# Substitutions in a minibinder against HypA

The target is hydrogenase maturation factor HypA from *Azorhizobium caulinodans*.

Target sequence: MHEMAICESLRVSMEEAARAQDFSRVTRVRLAIGAFAGVEVEALRFGFDVVMQGSLAEGAELVVLEEEGTAWCFDCNRTVPLATRLDPCPCCGGERLVPNGGTGMTIKDLEVV

Starting binder sequence: SPDLSPLGLELVDFRDGRYSVFLVVRKGGRRTVRPIESLEDLRETLREFEDDPEVEEVDIRLNEPDRLIRSLTIRLPPR

The two are predicted to dock like this:
């Protein structure tokens, strides 16, 4: 239930923000999700609808912004885009890669009332 | 570029989680709340809003988890 727990954390974060920034309802959430974050977007959408029932974000639009994964290539000495953690470097074919971007999930912004 | 000195952000370590920075932006009668992850992120975001004629006001808020510490309001006249 990884996606459900993410949605529960998101609700807590929005409740904290509502107290701190003096708003009472969230009408849209824009959420940036990295390719390496291990998040299944459709499961997240389902969890969002369930978790937000009765909350300040009930009925809110969830906009998912997917971000590319990136990794450092030790053979090229630069950051390269990477579709999956298992792919070789797209520039040189090397396998000495360490992910350095697209590993997380962040709130881009909230539309509020 | 607005002067951010009153906020004291140069002394804030965004990574340590003790402080948070939010923008509350009024645009076309709507209000959005945007978390800011770094001083570079803030400067880039403010440049974008300065170029957006629909942005009417940006309130930059420095918080601890449960309270507002400082804020700076930037009002952008109709353009």
């Amino acid at each position: 239930m990884h996606e459900m727990a993410i949605c529960e954390s998101l609700r807590v974060s929005m409740e904290e923000a509502a107290r701190a920034q003096d708003f009472s309802r969230v009408t849209r959430v824009r959420l940036a999700i990295g390719a390496f974050a291990g998040v299944e977007v459709e499961a997240l959408r389902f969890g969002f609808d369930v978790v937000m029932q009765g909350s300040l974000a009930e009925g809110a639009e969830l906009v998912v912004l997917e971000e590319e994964g990136t990794a450092w290539c030790f053979d090229c000495n630069r950051t390269v885009p990477l579709a999956t953690r298992l792919d070789p470097c797209p520039c040189c074919g090397g396998e000495r890669l360490v992910p350095n971007g697209g590993t997380g999930m962040t709130i881009k912004d909230l539309e509020v009332v | 570029s607005p002067d951010l000195s009153p906020l004291g952000l140069e002394l804030v370590d965004f990574r340590d989680g003790r402080y948070s920075v939010f923008l509350v932006v009024r645009k076309g009668g709507r209000r959005t709340v945007r978390p800011i992850e770094s001083l570079e992120d803030l400067r880039e975001t403010l440049r974008e809003f300065e170029d957006d004629p629909e942005v009417e006001e940006v309130d930059i808020r420095l918080n601890e988890p449960d309270r507002l510490i400082r804020s700076l309001t930037i009002r952008l006249p109709p353009r």

Every structure and binding outcome here comes from a computed prediction, not a measurement.

## Round 1: Val33Tyr, Glu37Ser and Arg61Asn

With Val33Tyr, Glu37Ser and Arg61Asn, the variant is expected to be a far weaker binder than the start, which remains the working design.

In the starting binder, Val33 on strand 2 rests against target Phe23 and Val112 and pairs its backbone with target Leu110. Arg61 on binder strand 3 hydrogen-bonds to target Gln21, while the binder's loop residue Glu37 only grazes target Thr106. The variant cannot be placed reliably. Crowding by tyrosine and the shorter reach of asparagine are possible causes, but neither is isolated.

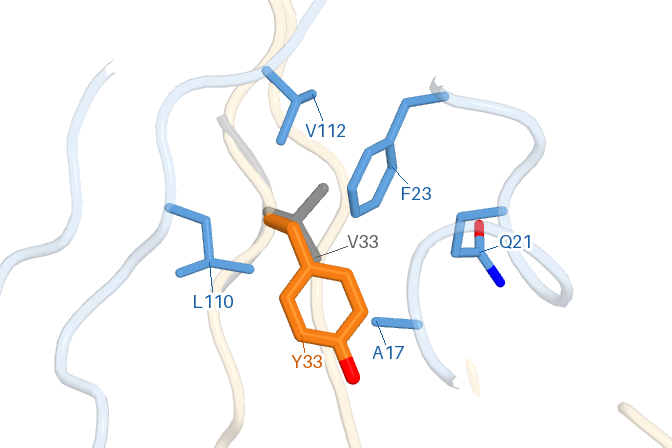
Val33Tyr near target Phe23, Leu110 and Val112, with the old side chain gray, the new one orange and target residues blue. In every panel, a dashed line is a polar contact in that particular model; some don't hold up in repeat predictions, and the text doesn't count them.

## Round 2: Arg34Glu

Arg34Glu is expected to give a weaker binder and is discarded.

Arg34, on binder strand 2, lies against target Lys108 and Asp109. Reversing its charge might seem to suit the lysine, but glutamate makes only marginal contact with either residue. Lost packing, perhaps with repulsion from Asp109, probably outweighs any electrostatic relief.

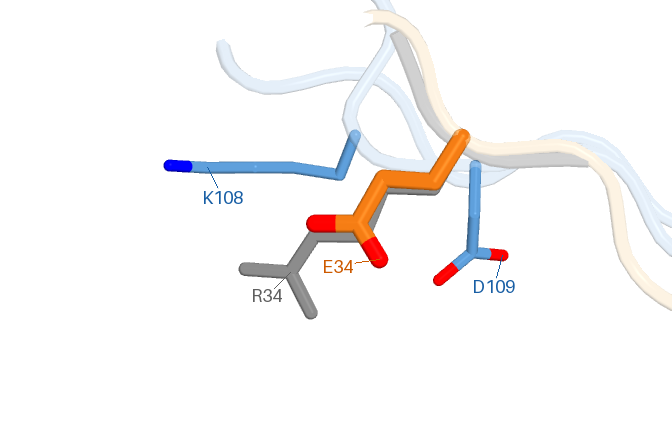
Arg34Glu beside target Lys108 and Asp109.

## Round 3: Arg34Gly

The Arg34Gly variant is also expected to be a weaker binder, so arginine stays.

No dependable bound arrangement emerges. Glycine has no side chain to lay against target Lys108 and Asp109, and its flexibility tends to destabilize strands. Either effect could contribute.

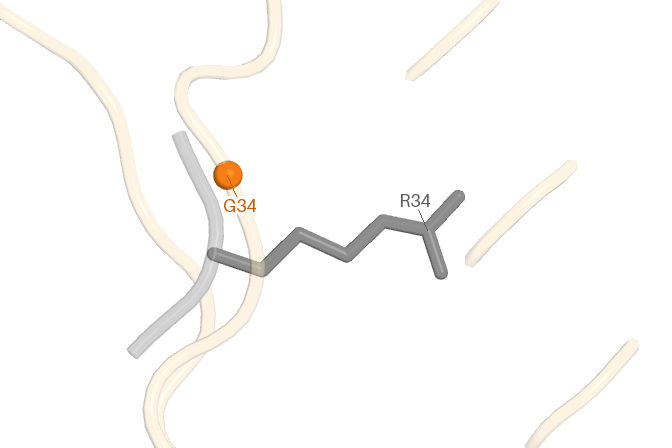
Arg34Gly, with the earlier binder superimposed on the variant's pose.

## Round 4: Thr32Leu, Val33Asp and Arg61Tyr

Combining Thr32Leu, Val33Asp and Arg61Tyr is expected to make a much weaker binder, and none is kept.

Binder Thr32, on strand 2, originally touches target Leu110 and Glu111; the variant's contacts are too uncertain to describe. Aspartate at position 33 would bring a charge to a hydrophobic patch, and tyrosine at 61 may not reproduce arginine's hydrogen bonding to target Gln21. The individual effects cannot be separated.

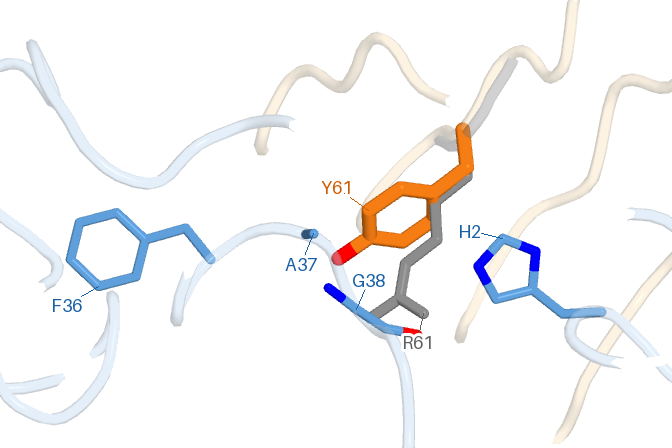
Arg61Tyr, with the earlier binder superimposed on the variant's pose near target His2, Phe36, Ala37 and Gly38.

## Round 5: Phe22Lys and Glu37Tyr

Phe22Lys with Glu37Tyr leaves expected binding about the same, and the pair is not adopted.

On binder strand 1, Lys22 leans on target Gln21 as phenylalanine does. Binder Tyr37 makes fuller contact with target Thr106 than glutamate and hydrogen-bonds to the backbone of target Ile107. Losses elsewhere, including the bond from binder Arg61 to the backbone of target Gln21, may offset these gains.

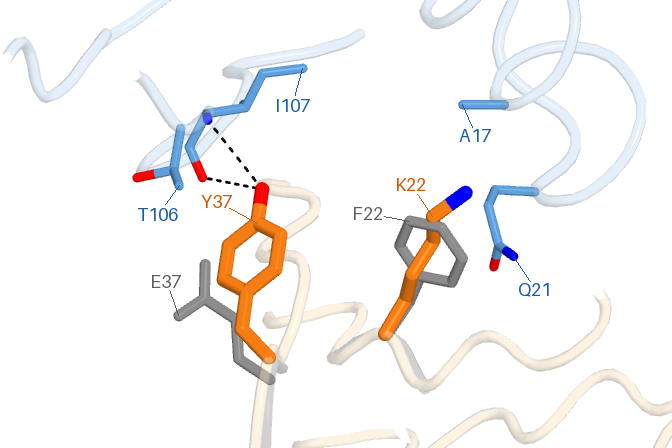
Phe22Lys and Glu37Tyr with target Ala17, Gln21, Thr106 and Ile107.

## Round 6: Thr45Ile, Asp51Glu and Ile69Phe

The variant carrying Thr45Ile, Asp51Glu and Ile69Phe is expected to be a far weaker binder and is set aside.

Positions 45 and 51 lie in binder helix 1, and 69 in strand 4. None has a consistent target contact beforehand, and the variant has no reliable placement, so contacts do not explain the result. A disturbance of the binder's own fold is one possibility.

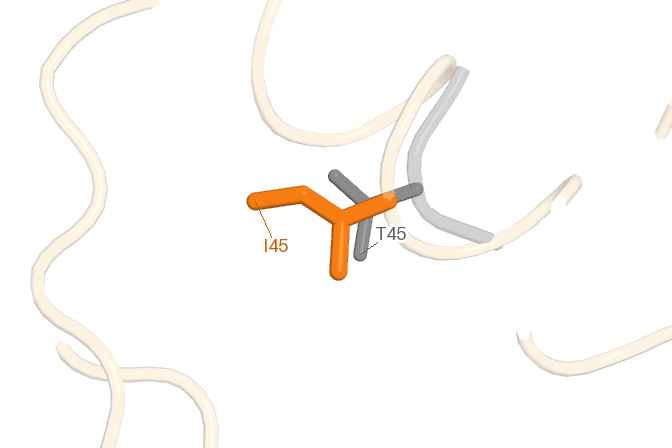
Thr45Ile, with no target residue near enough to show.

## Round 7: Val33Met

Val33Met is expected to yield a slightly weaker binder, so valine remains.

Methionine preserves the backbone pairing with target Leu110 and the packing against target Phe23 and Val112, and also reaches Gln21. The extra contact brings no benefit, perhaps because compact, β-branched valine suits this strand better than a long, flexible side chain.

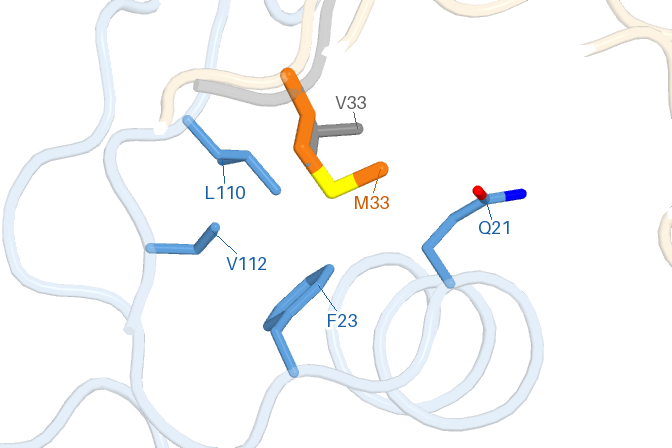
Val33Met among target Gln21, Phe23, Leu110 and Val112.

## Round 8: Arg34Tyr

With Arg34Tyr, the binder is expected to be about as strong as before, and the working design is unchanged.

Tyrosine keeps the contact with target Asp109 but gives up both the packing and the like-charge encounter with target Lys108. Together with rounds 2 and 3, this suggests that covering Asp109 matters more than carrying a positive charge.

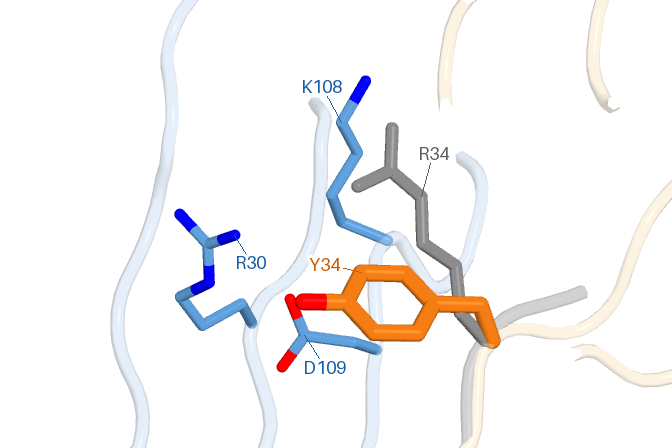
Arg34Tyr with the target's Arg30, Lys108 and Asp109.

## Round 9: Thr32Ile and Arg34Tyr

Thr32Ile together with Arg34Tyr is expected to produce a stronger binder, and both enter the working design.

Binder Ile32 settles against target Asp109, whereas threonine touches Leu110 and Glu111. Binder Tyr34 also rests on Asp109. Since Arg34Tyr alone is neutral, Thr32Ile makes the difference, at least alongside tyrosine. Positions 32 and 34 project from the same face of the strand, where isoleucine and the ring may form a better packing surface.

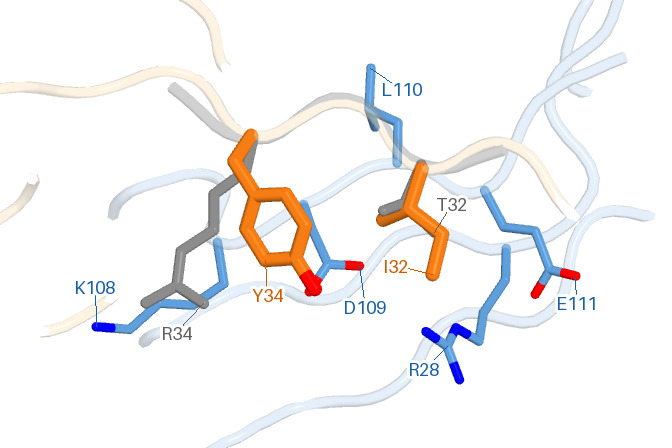
Thr32Ile and Arg34Tyr with target Arg28 and Lys108 through Glu111.

## Round 10: Asp13Arg and Lys27Ser

Asp13Arg and Lys27Ser make little difference to expected binding and are not retained.

Binder position 13 is in a loop and 27 is on strand 1. Neither engages the target consistently before or after, which may be why the altered charges are tolerated.

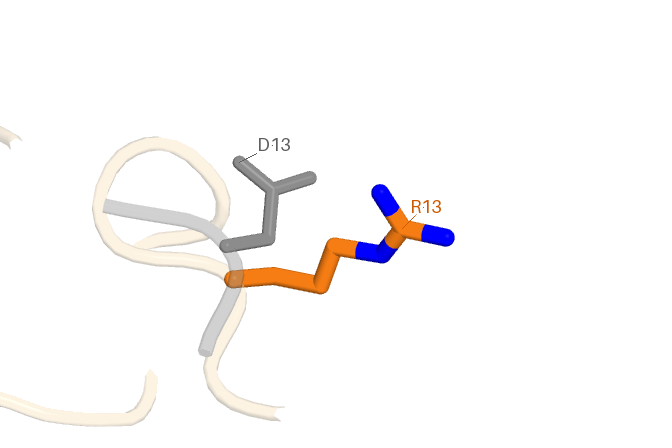
Asp13Arg, with no target residue within drawing range.

## Round 11: Ser5Glu, Asp59Glu and Asn63Ser

Introducing Ser5Glu, Asp59Glu and Asn63Ser is expected to give a weaker binder, so the working design stands.

Binder Asn63, on strand 3, hydrogen-bonds to target Gln21, which the shorter serine scarcely reaches. Binder positions 5, in a loop, and 59, on strand 3, have no lasting target contact in either form. The lost bond is a plausible cause, although Asn63Ser is not tested alone.

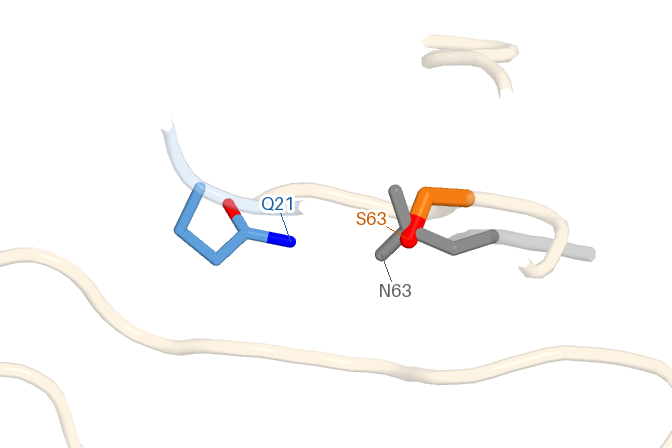
Asn63Ser beside target Gln21.

## Round 12: Glu37Tyr, Asp51Ala and Pro77Arg

After Glu37Tyr, Asp51Ala and Pro77Arg, the variant is expected to be a comparable binder and is not carried forward.

Like glutamate in the working design, binder Tyr37 contacts target Thr106, and it adds a hydrogen bond to the backbone of target Ile107. Binder helix position 51 and loop position 77 remain without persistent target contacts. An added hydrogen bond does not guarantee a net gain.

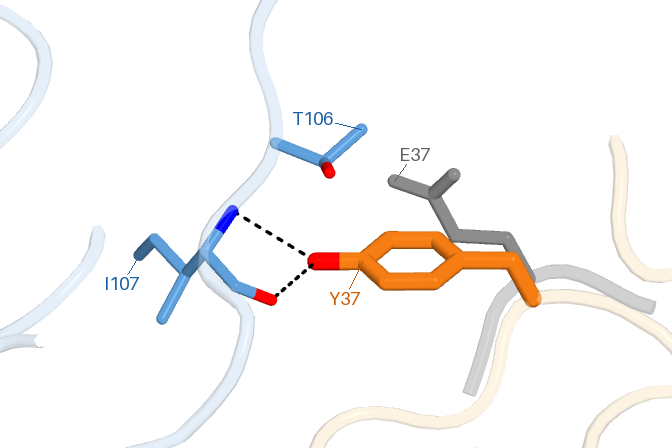
Glu37Tyr beside target Thr106 and Ile107.

## Round 13: Tyr34His, Arg61Glu and Asn63Glu

Tyr34His, Arg61Glu and Asn63Glu together are expected to make a weaker binder and are dropped.

Binder His34 still covers target Asp109 and adds a hydrogen bond to the backbone of target Lys108. Binder Glu61 keeps a bond to target Gln21, while Glu63 exchanges that partner for a salt bridge with target Arg19 and contact with Ala20. These contacts do not clearly explain the decline, although, as in round 11, position 63 loses its bond to Gln21.

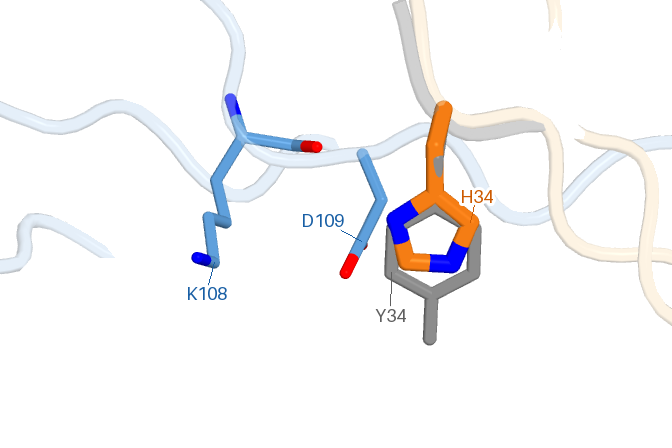
Tyr34His beside target Lys108 and Asp109.

## Round 14: Arg30Asn

Arg30Asn leaves the expected strength of binding essentially unchanged, and arginine stays.

The binder's Arg30, on strand 2, touches target Glu111 but lies near the like charge of target Arg28. Asparagine removes that encounter and both touches and hydrogen-bonds to Glu111. A positive charge appears dispensable here.

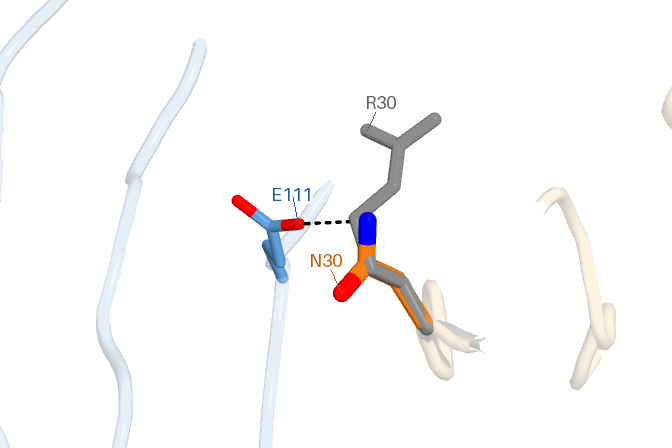
Binder Arg30Asn beside target Glu111.

## Round 15: Glu37Tyr, Phe49Leu and Asp51Ala

With Glu37Tyr, Phe49Leu and Asp51Ala, the variant is expected to be a stronger binder and becomes the working design.

Binder Tyr37 again keeps the contact with target Thr106 and adds a bond to the Ile107 backbone. Binder helix positions 49 and 51 have no regular target contact before or after. Round 12 differs only in keeping Phe49 and carrying Pro77Arg, so either Leu49 helps, perhaps through internal packing, or Arg77 masks a benefit there. The contacts cannot distinguish these explanations.

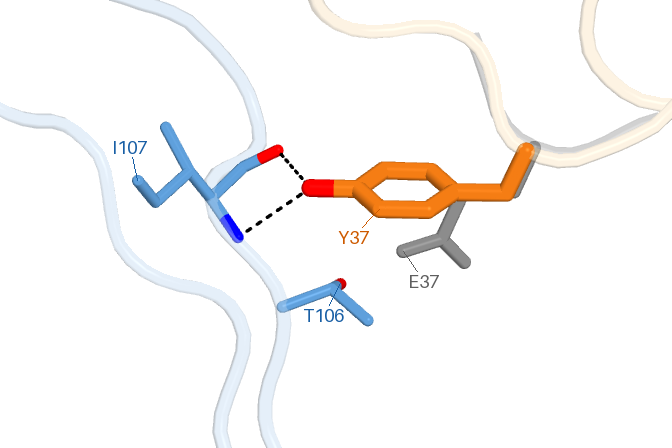
Glu37Tyr with target Thr106 and Ile107.

## Round 16: Tyr34His and Pro35Phe

Pairing Tyr34His with Pro35Phe is expected to give a binder of similar strength, and neither is kept.

Histidine maintains the contact with target Asp109. On binder strand 2, Pro35 touches target Ile107; phenylalanine also reaches Leu110 and, having the amide hydrogen that proline lacks, can pair with the backbone of target Lys108. However, binder Glu48 loses its salt bridge to Lys108 and binder Phe22 leaves target Ala17, possibly cancelling the gains.

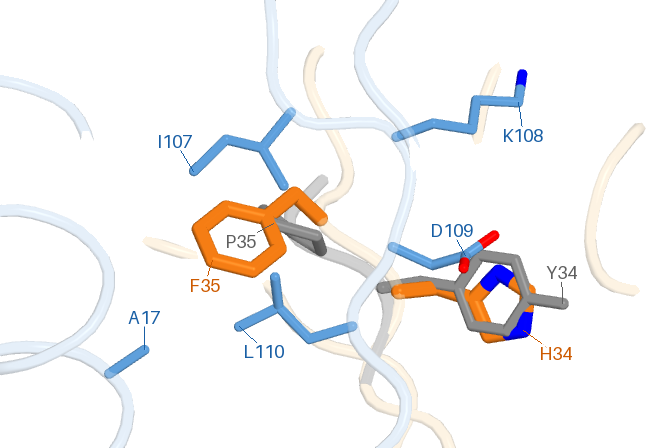
Pro35Phe and Tyr34His with target Ala17 and Ile107 through Leu110.

## Round 17: Arg30His and Val33Tyr

The Arg30His and Val33Tyr variant is expected to be a weaker binder and is rejected.

Binder His30 touches and hydrogen-bonds to target Glu111 in place of arginine's salt bridge, resembling the tolerated asparagine of round 14. Binder Tyr33 keeps its backbone pairing but shifts from target Phe23 and Val112 to Ala17, Gln21 and Leu110. Binder Phe22 and Asn63 both lose hold of Gln21. The bulky ring may displace these neighbors, though its effect is not isolated.

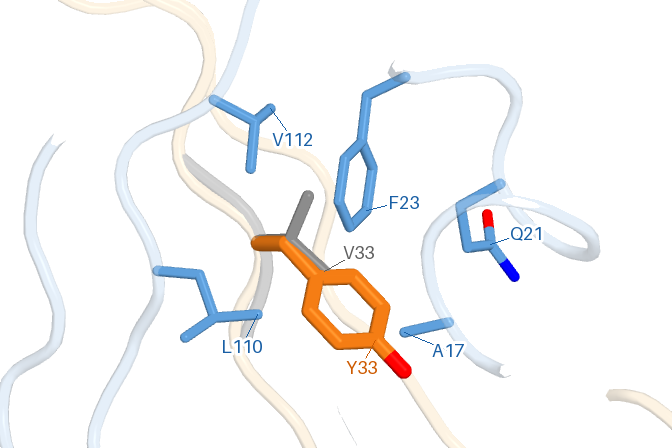
Val33Tyr among target Ala17, Gln21, Phe23, Leu110 and Val112.

## Round 18: Tyr37His

Tyr37His is expected to leave binding much as it is, so tyrosine remains.

Histidine still rests against target Thr106 but lacks the hydrogen bond to the backbone of target Ile107. That bond therefore seems to contribute little.

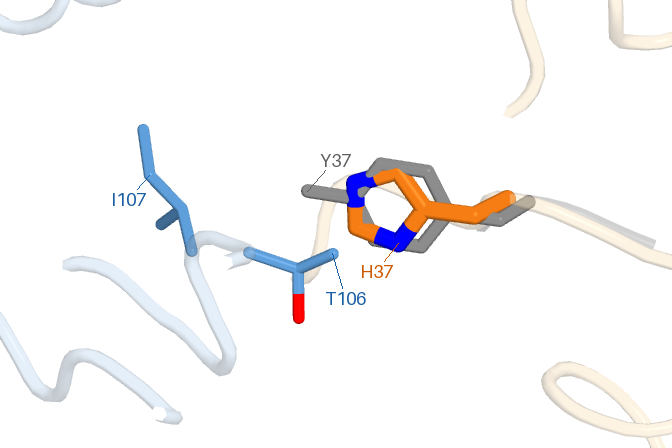
Tyr37His beside target Thr106 and Ile107.

## Round 19: Pro65Gly

Pro65Gly is expected to make a far stronger binder and joins the working design.

Pro65, in a binder loop, has no sustained target contact, and glycine merely brushes target Ala20. Elsewhere, binder Asp66 now meets target Arg19, binder Tyr34 reaches target Lys108, and binder Arg31 hydrogen-bonds to the backbone of target Gln21. Glycine permits backbone angles that proline forbids, so it may let the loop relax and the binder seat more closely.

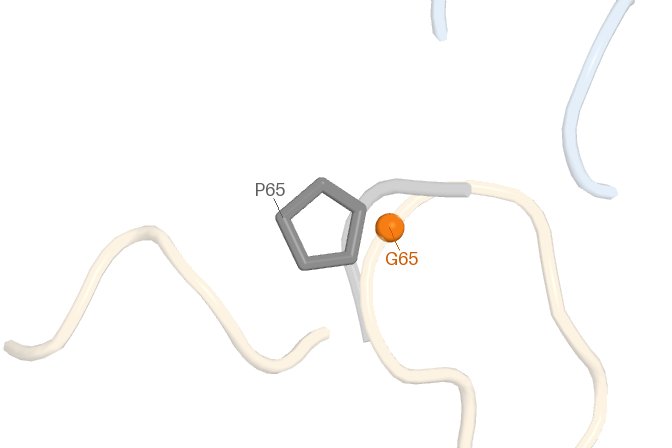
Pro65Gly, with no target residue close enough to draw.

## The final design

The best design overall comes from round 19 and is expected to be a far stronger binder than the start. It carries Thr32Ile, Arg34Tyr, Glu37Tyr, Phe49Leu, Asp51Ala and Pro65Gly, and its interface is predicted with confidence.

Final sequence: SPDLSPLGLELVDFRDGRYSVFLVVRKGGRRIVYPIYSLEDLRETLRELEADPEVEEVDIRLNEGDRLIRSLTIRLPPR

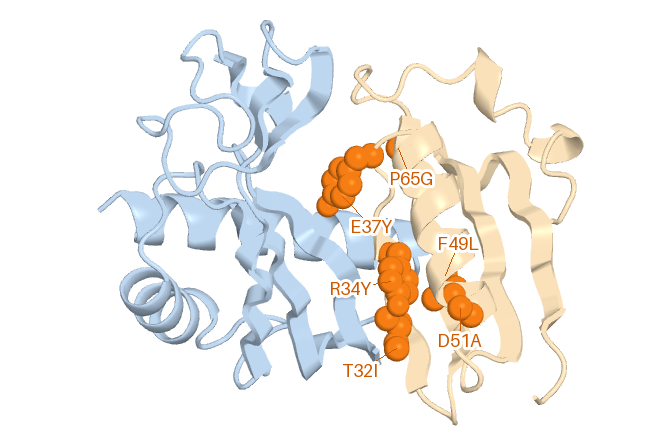
The final complex, with the target pale blue, the binder pale orange and side chains that differ from the start as orange spheres.

## What HypA wants from a binder

The predictions favor a binder strand whose residues 31 and 33 pair with the backbone of target Val112 and Leu110. Position 33 suits a compact hydrophobic side chain, valine among those tried, against target Phe23 and Val112. Isoleucine at 32 with tyrosine at 34 covers target Asp109, while either tyrosine or histidine at 37 serves against target Thr106.

Along the target's helix, the favored arrangement surrounds Gln21 with packing from binder Phe22 and hydrogen bonds from binder Arg61 and Asn63. Glycine at binder position 65 is strongly preferred to proline, with neighboring Asp66 forming a salt bridge to target Arg19.

The predictions disfavor glutamate or glycine at 34 and, mildly, methionine at 33. Combined substitutions also argue, less directly, against tyrosine or aspartate at 33 and against replacing Arg61 or Asn63. Positions outside the interface deserve care too, since changes there can sharply reduce predicted binding.